# Mutations in an antibody Fv against a Hyphomicrobiales outer membrane lipoprotein

The target, an outer membrane lipoprotein from Hyphomicrobiales: MRTVRLLAASAALATLAGCQMAGPGSGPVVRAPSGVEGDWVGTDGVAVSRFSNGAFETYARDTGNKLAQGSYTMRDSRTIDITLTSLIRQTTSSVACSMATPSQLNCTSSTGNQFVLVRRSGVS

The starting Fv: VH: QVQLVQSGAEVKKPGASVKVSCKASGYTFTDYLINWMRQAPGQGLEWMGWIDSDNGDTKYADKFQGRVTFTLDTSISTAYMELSRLRSDDTAVYYCARGSSVQTAALVYWGQGTLVTVSS VL: DVVMTQSPLSLPVTLGQPASISCRSSQSVVNLLDDTSLHWYLQKPGQSPQLLIYKASSRLSGVPDRFSGSGSGTDFTLKISRVEAEDVGVYYCMQTSLLPYTFGQGTKLEIK

In silico complex, binder last:
Amino acid sequence: MRTVRLLAASAALATLAGCQMAGPGSGPVVRAPSGVEGDWVGTDGVAVSRFSNGAFETYARDTGNKLAQGSYTMRDSRTIDITLTSLIRQTTSSVACSMATPSQLNCTSSTGNQFVLVRRSGVS
Amino acid sequence: QVQLVQSGAEVKKPGASVKVSCKASGYTFTDYLINWMRQAPGQGLEWMGWIDSDNGDTKYADKFQGRVTFTLDTSISTAYMELSRLRSDDTAVYYCARGSSVQTAALVYWGQGTLVTVSS
Amino acid sequence: DVVMTQSPLSLPVTLGQPASISCRSSQSVVNLLDDTSLHWYLQKPGQSPQLLIYKASSRLSGVPDRFSGSGSGTDFTLKISRVEAEDVGVYYCMQTSLLPYTFGQGTKLEIK
């Protein structure tokens, strides 16, 4: 119990407090930090993507300027659906990510582009 | 003025290890990755991996996994690349490089290169 | 691994004439933000590589405007509108969208 944060990846995380939700992007994020919550970077290390409470946001690593924003839902414990809008391009896209490891997301955009996000340090 | 200054040339025998340093100046060291590349004589460029200078996280190309180690000394803004169990085909110029921030990870700043010669 | 294929590998050019270098990736190299993570470098003889073009078409500050990049998807081109003597060297394309990062084989530009 004292190590609840360690066990936030427990089966309770799978209890998906929002399992009664209607569809993509409609439910609350599981109250315990999901396996995806936190900061992630593209393989180029230039931008930080943050998953927090159903919000997905991307920031320039050095300036902190927001580059994109949107939302995510957990399709299951390892699959994440993201809808994001680039604030620079003024375009909205859909991305599906699969958690290959606790520190790696393999992602595919709706147009078939593939990319990887890696968790920033702070995950044991 | 962003600058990456590497350690000098080295001559090694097969089976030895080499450690190349890359001292950074002119920017906030912890804001960027340090990438390592190599170039064998007369050959193209090959990416070896990167290290996140903020937290020490590393990614290595599979080819070098198990033989290469990247480390940092943030107190002196320096990154290190160590390659072990050297072979003659590890003879190359080794480069460190830093990417650009909001313009993507294009490698804007390169060290001068460090020649490592592996010969028996 | 994303394979980057350059052509030609050797490019003799007359001073003042245009030059064109092709780079093809084995798959799309677009990042989360829909930026094309394809970059062009020049390595002059005896020097470290220097960045010319980032994100397929953006010229780095200080690079002469005779250099331009274009392309999308998997096919990319670097053009030099009028080759000068200082343009001699090996040109590399590079992708930074997927690990490992990969370079093209290089195109050696020479004055004939």

Antibody residues are labelled HC (heavy chain) or LC (light chain) and numbered sequentially along each chain; unlabelled residues are the target's. Every structure and every effect on binding described here came from computation, and none was measured.

The site combined loops and strands. The heavy chain mainly engaged the loops, with salt bridges from HC Asp52 to Arg61 and from HC Asp54 to Arg120, and hydrogen bonds from HC Tyr32 and HC Ser101 to Asp62. CDR-L1 lay across the strands, setting LC Leu32 against Phe56, Leu84 and Phe115, while LC Asp35 paired with Arg89 in a nearby loop. Both chains met the loop running from Thr43 to Val46.

## LC Ser97Asn

LC Ser97Asn, in CDR-L3, was predicted to strengthen binding and became the current lead. The main-chain hydrogen bond to Thr43 persisted, and the longer amide side chain also reached the backbone of Gln114, which probably accounted for the gain.

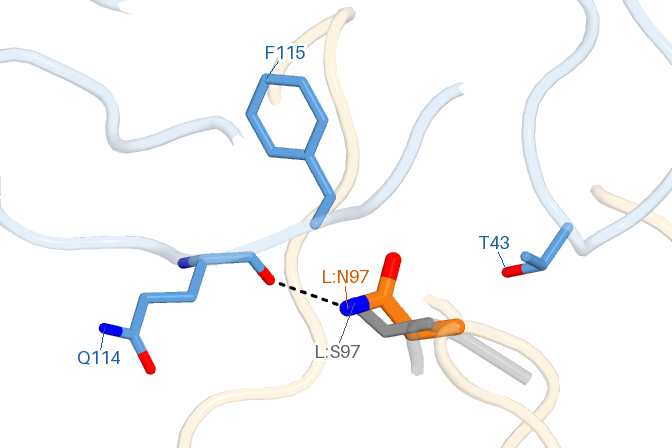
LC Ser97Asn, with the old side chain in gray, the new one in orange, and the target's Thr43, Gln114 and Phe115 in blue. Throughout, dashed lines are the polar contacts of just the one model drawn; the text counts only contacts that most of the models share.

## LC Asp35Met

The CDR-L1 mutant LC Asp35Met came out behind in the prediction. Methionine found a nonpolar contact with Ile88 but gave up the salt bridge to Arg89, and the LC Leu33 backbone lost its hydrogen bond to that arginine too. Charge pairing seemed worth more here than the new packing.

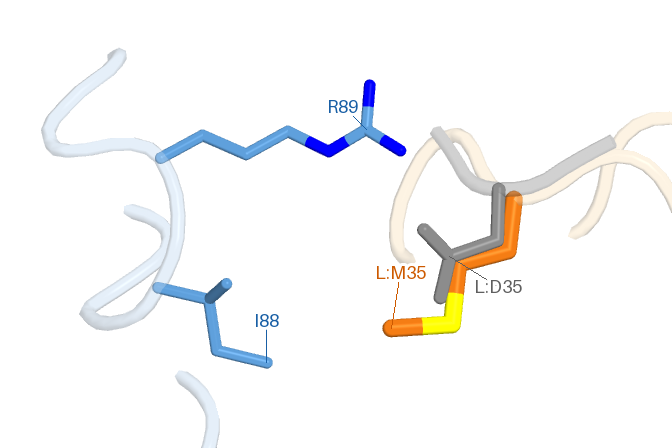
LC Asp35Met beside Ile88 and Arg89.

## HC Asp52Tyr

With HC Asp52Tyr in CDR-H2, the Fv was predicted to bind far more weakly. The mutant could not be placed reliably on the target, so its contacts were uncertain. A bulky, neutral ring could not have reproduced the salt bridge to Arg61, however, which was a plausible cause.

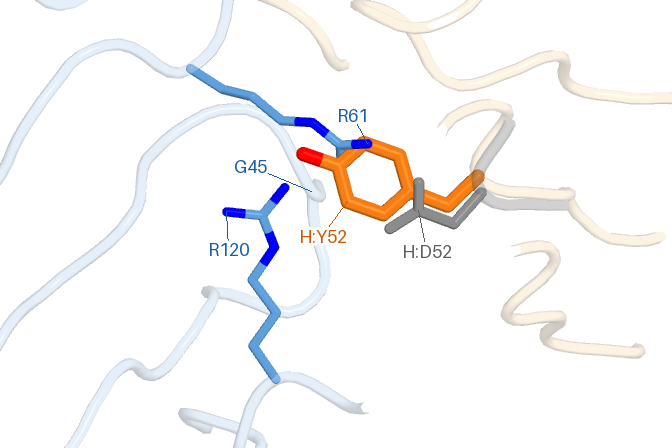
HC Asp52Tyr superimposed on the current lead's pose, with Gly45, Arg61 and Arg120.

## LC Gln27Glu

LC Gln27Glu was predicted to be harmful. It added a negative charge to CDR-L1 with little change of shape. Both side chains only grazed Gln114, so the contacts did not explain the loss.

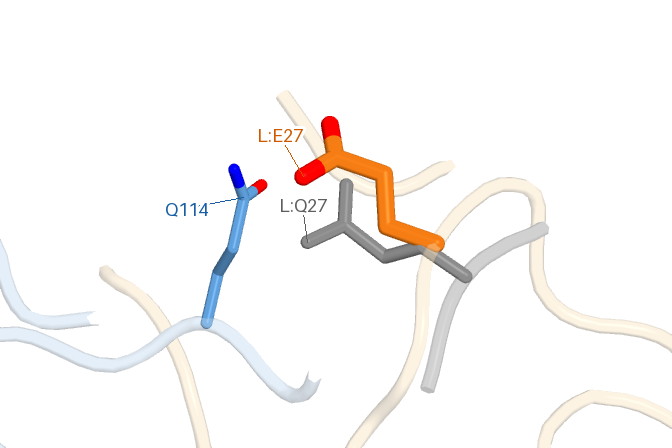
LC Gln27Glu next to Gln114.

## HC Tyr32Glu and LC Leu98Lys

Together, HC Tyr32Glu and LC Leu98Lys were predicted to weaken binding greatly. In CDR-H1, a ring that had rested against Asp62 and hydrogen-bonded to it gave way to a carboxylate, which probably repelled it. In CDR-L3, lysine exchanged the leucine's contact with Phe115 for packing and a hydrogen bond at Gln114. The bonds from HC Ser101 to Asp62 and from LC Asn97 to Gln114 also disappeared. Neither mutation's share could be separated out.

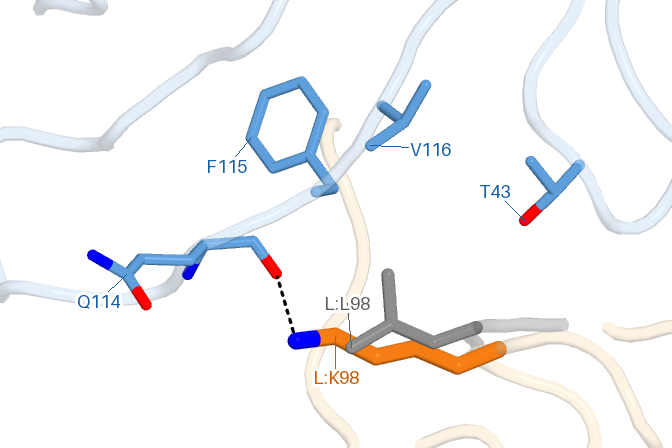
LC Leu98Lys among Thr43, Gln114, Phe115 and Val116.

## LC Val30His

LC Val30His was predicted to be harmless but no help, and was not kept. Histidine lay against Asn113 as valine had, and a new hydrogen bond from LC Asp34, further along CDR-L1, to Asn113 brought no evident advantage.

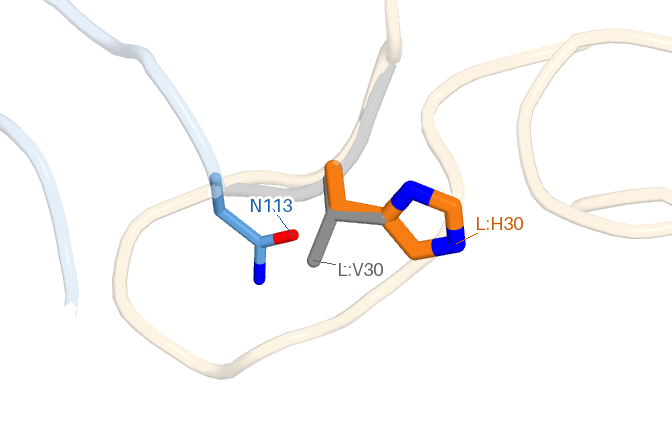
LC Val30His alongside Asn113.

## LC Leu99Ala

The LC Leu99Ala mutant came out level in the prediction, so the current lead stood. Shortening this CDR-L3 side chain removed most of its contact with Thr43, suggesting that the contact had contributed little.

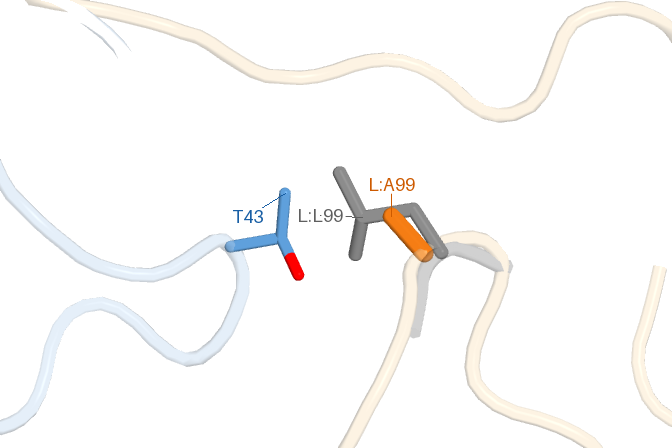
LC Leu99Ala near Thr43.

## HC Ala105Gly and LC Asp34Glu

The pair HC Ala105Gly and LC Asp34Glu came out ahead in the prediction, and both were carried forward. In CDR-H3, alanine had leaned on Asp44, whereas glycine only skimmed Asp44 and Val46. In CDR-L1, glutamate preserved the aspartate's main-chain hydrogen bond and packing with Arg89. Elsewhere, LC Gln27 gained a hydrogen bond to Gln114 and HC Ser101 lost its packing against Val46. The benefit could not be assigned to either mutation alone.

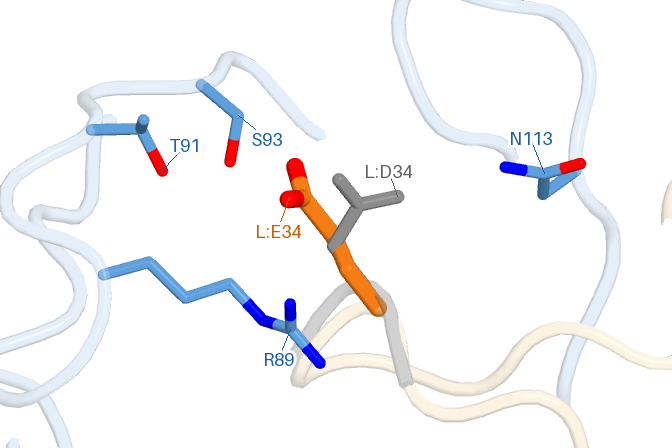
LC Asp34Glu with Arg89, Thr91, Ser93 and Asn113.

## HC Ser101Thr

The CDR-H3 mutant HC Ser101Thr was predicted to bind more tightly and became the current lead. Threonine kept the hydrogen bond to Asp62 and added packing against Val46 and Asp62, so its extra methyl group probably filled space without sacrificing the hydroxyl. A hydrogen bond from LC Asn31 to Asp44 also appeared.

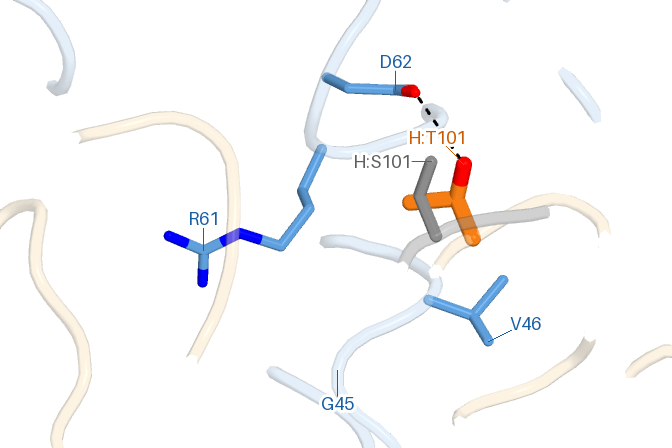
HC Ser101Thr amid Gly45, Val46, Arg61 and Asp62.

## LC Leu33Ile

LC Leu33Ile, in CDR-L1, fell far behind in the prediction. The backbone still bonded to Arg89, but the side chain no longer met Leu67, and LC Asn31 lost its bond to Asp44. Isoleucine branches closer to the main chain than leucine, so this strand surface apparently required a particular shape as well as hydrophobicity.

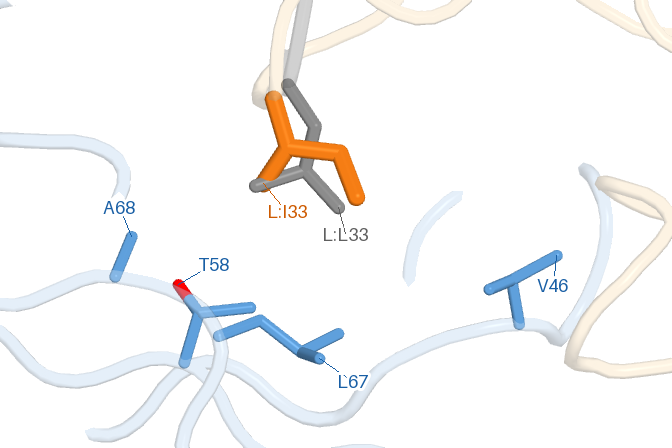
LC Leu33Ile with Val46, Thr58, Leu67 and Ala68.

## HC Asp31Tyr and HC Ser100Val

Combining HC Asp31Tyr with HC Ser100Val was predicted to be very harmful. Tyrosine retained the CDR-H1 contacts with Arg61 and Asp62, and valine in CDR-H3, like serine, scarcely met the target. The larger changes were indirect: HC Thr101 traded its packing against Asp62 for contacts with Ala60 and the Val46 backbone, while LC Gln27 and LC Asn31 lost their hydrogen bonds to the target. This suggested a rearranged interface, without showing which mutation caused it.

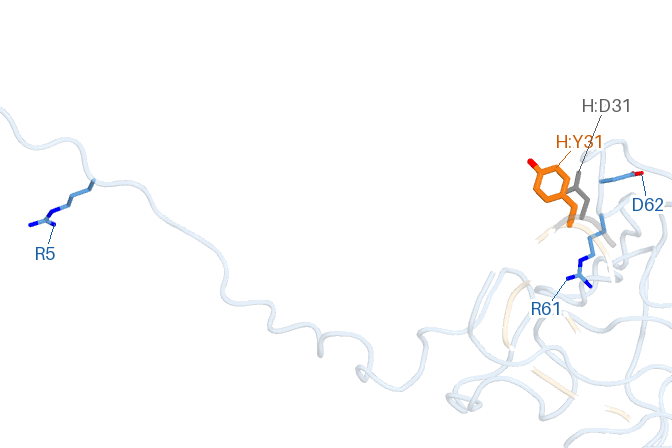
HC Asp31Tyr with Arg5, Arg61 and Asp62.

## LC Leu98Gln

LC Leu98Gln left predicted binding about the same and was not adopted. Glutamine gave up Phe115 for a hydrogen bond to the Gln114 backbone. HC Thr101 lost its Val46 contact and its bond to Asp62, perhaps offset as HC Val102 met Val46 and Ala60 and HC Asp52 paired with Arg120. Loss of the Phe115 contact alone was therefore unlikely to explain the earlier double mutant containing LC Leu98Lys.

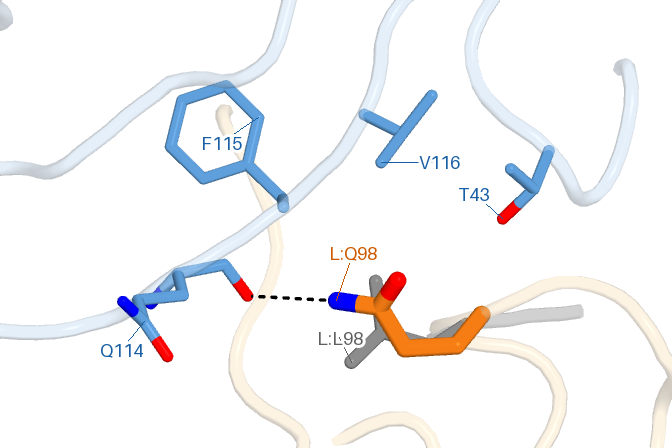
LC Leu98Gln among Thr43, Gln114, Phe115 and Val116.

## HC Ser100Phe

HC Ser100Phe was predicted to weaken binding sharply. Serine had brushed Asp44, Gly45 and Val46; phenylalanine made no lasting contact, and neighbouring HC Thr101 lost its hold on Val46 and Asp62. The added bulk probably displaced CDR-H3, a reading also consistent with the double mutant that had valine here.

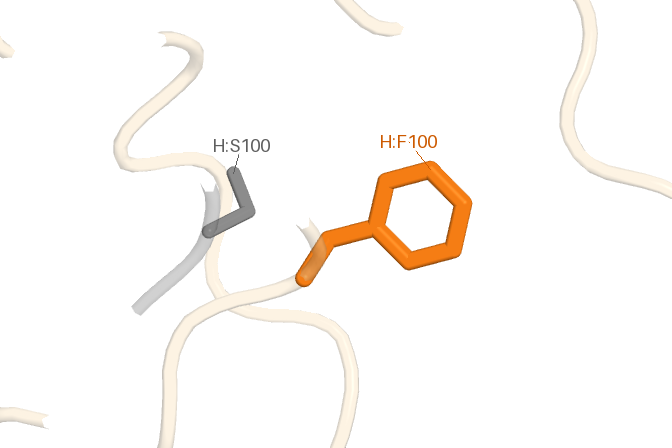
HC Ser100Phe, with no target residue near enough to be drawn.

## LC Ser28Gln

LC Ser28Gln was neutral in the prediction, and serine stayed. The hydrogen bond from this CDR-L1 position to Asn113 dwindled to a glancing contact, so it appeared dispensable.

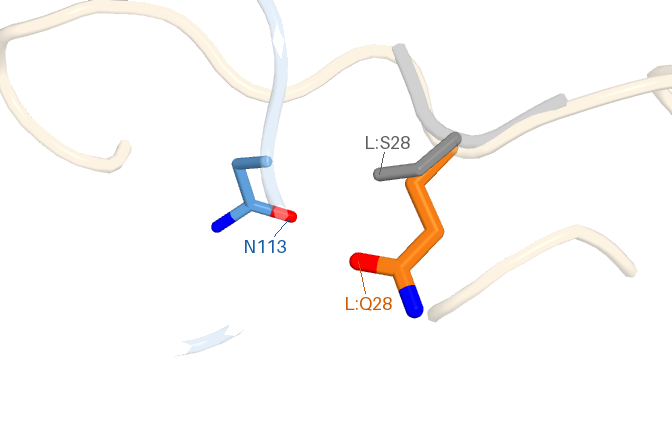
LC Ser28Gln beside Asn113.

## HC Thr104Gly

HC Thr104Gly was predicted to be helpful and joined the current lead. Threonine had made only marginal contact with Asp44 and Val46, and glycine merely grazed Val46. No new contact explained the gain, although glycine may have let CDR-H3 settle with less strain.

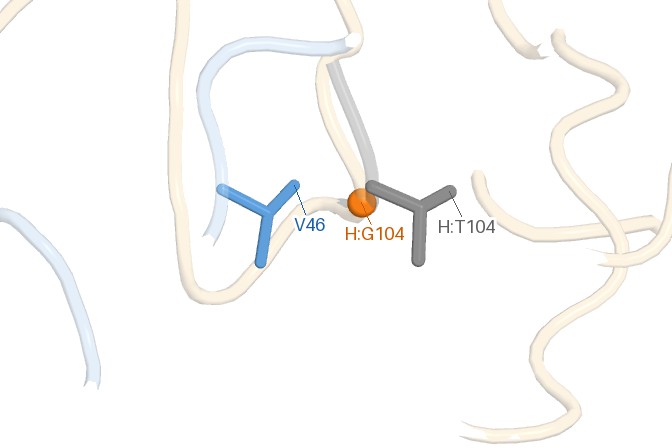
HC Thr104Gly near Val46.

## HC Asp31Leu

The HC Asp31Leu mutant was predicted to bind about as well as the current lead and was set aside. Leucine kept the packing against Asp62 and the hydrogen bond to Arg61. That bond came from the CDR-H1 main chain, which probably explained why the acid was replaceable.

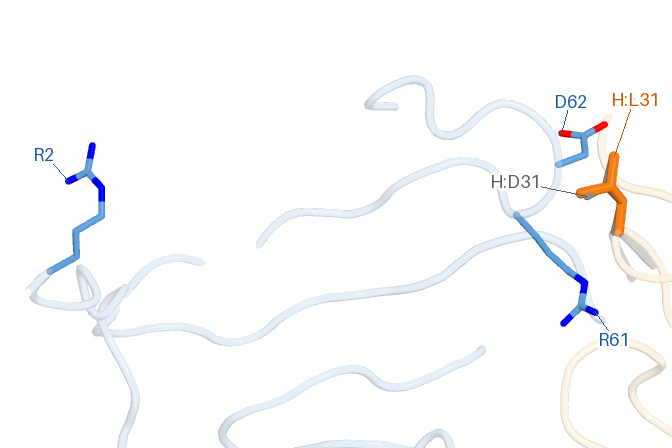
HC Asp31Leu with Arg2, Arg61 and Asp62.

## The final design and what the target wants

The best design overall: VH: QVQLVQSGAEVKKPGASVKVSCKASGYTFTDYLINWMRQAPGQGLEWMGWIDSDNGDTKYADKFQGRVTFTLDTSISTAYMELSRLRSDDTAVYYCARGSTVQGGALVYWGQGTLVTVSS VL: DVVMTQSPLSLPVTLGQPASISCRSSQSVVNLLEDTSLHWYLQKPGQSPQLLIYKASSRLSGVPDRFSGSGSGTDFTLKISRVEAEDVGVYYCMQTNLLPYTFGQGTKLEIK

It carried HC Ser101Thr, HC Thr104Gly, HC Ala105Gly, LC Asp34Glu and LC Ser97Asn. It was predicted to bind far more tightly than the starting Fv, and its interface was modelled with confidence.

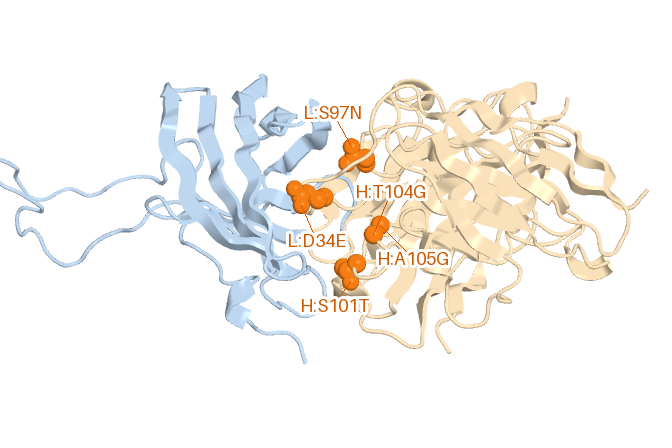
The final complex, with the target in pale blue, the Fv in pale orange and the side chains that differ from the start as orange spheres.

The predictions favored acids facing the target's arginines, especially HC Asp52 at Arg61 and LC Asp35 at Arg89. Around Asp62 they favored neutral hydrogen-bond donors that also packed, as HC Tyr32 and HC Thr101 did. On the strands, they preferred leucine at LC 33 against Leu67 and asparagine at LC 97 to reach the Gln114 backbone. LC Leu32 still covered the hydrophobic patch in the final model, but was never varied.

They also favored small residues around HC Thr101: serine at HC 100 and glycine at HC 104 and HC 105, the last tested only alongside LC Asp34Glu. HC 31 and LC 28, 30, 98 and 99 each tolerated a substitution. The changes to avoid, on this evidence, were removing the salt bridges to Arg61 or Arg89, bulk at HC 100, isoleucine at LC 33, glutamate at LC 27 and, probably, an acid at HC 32 facing Asp62.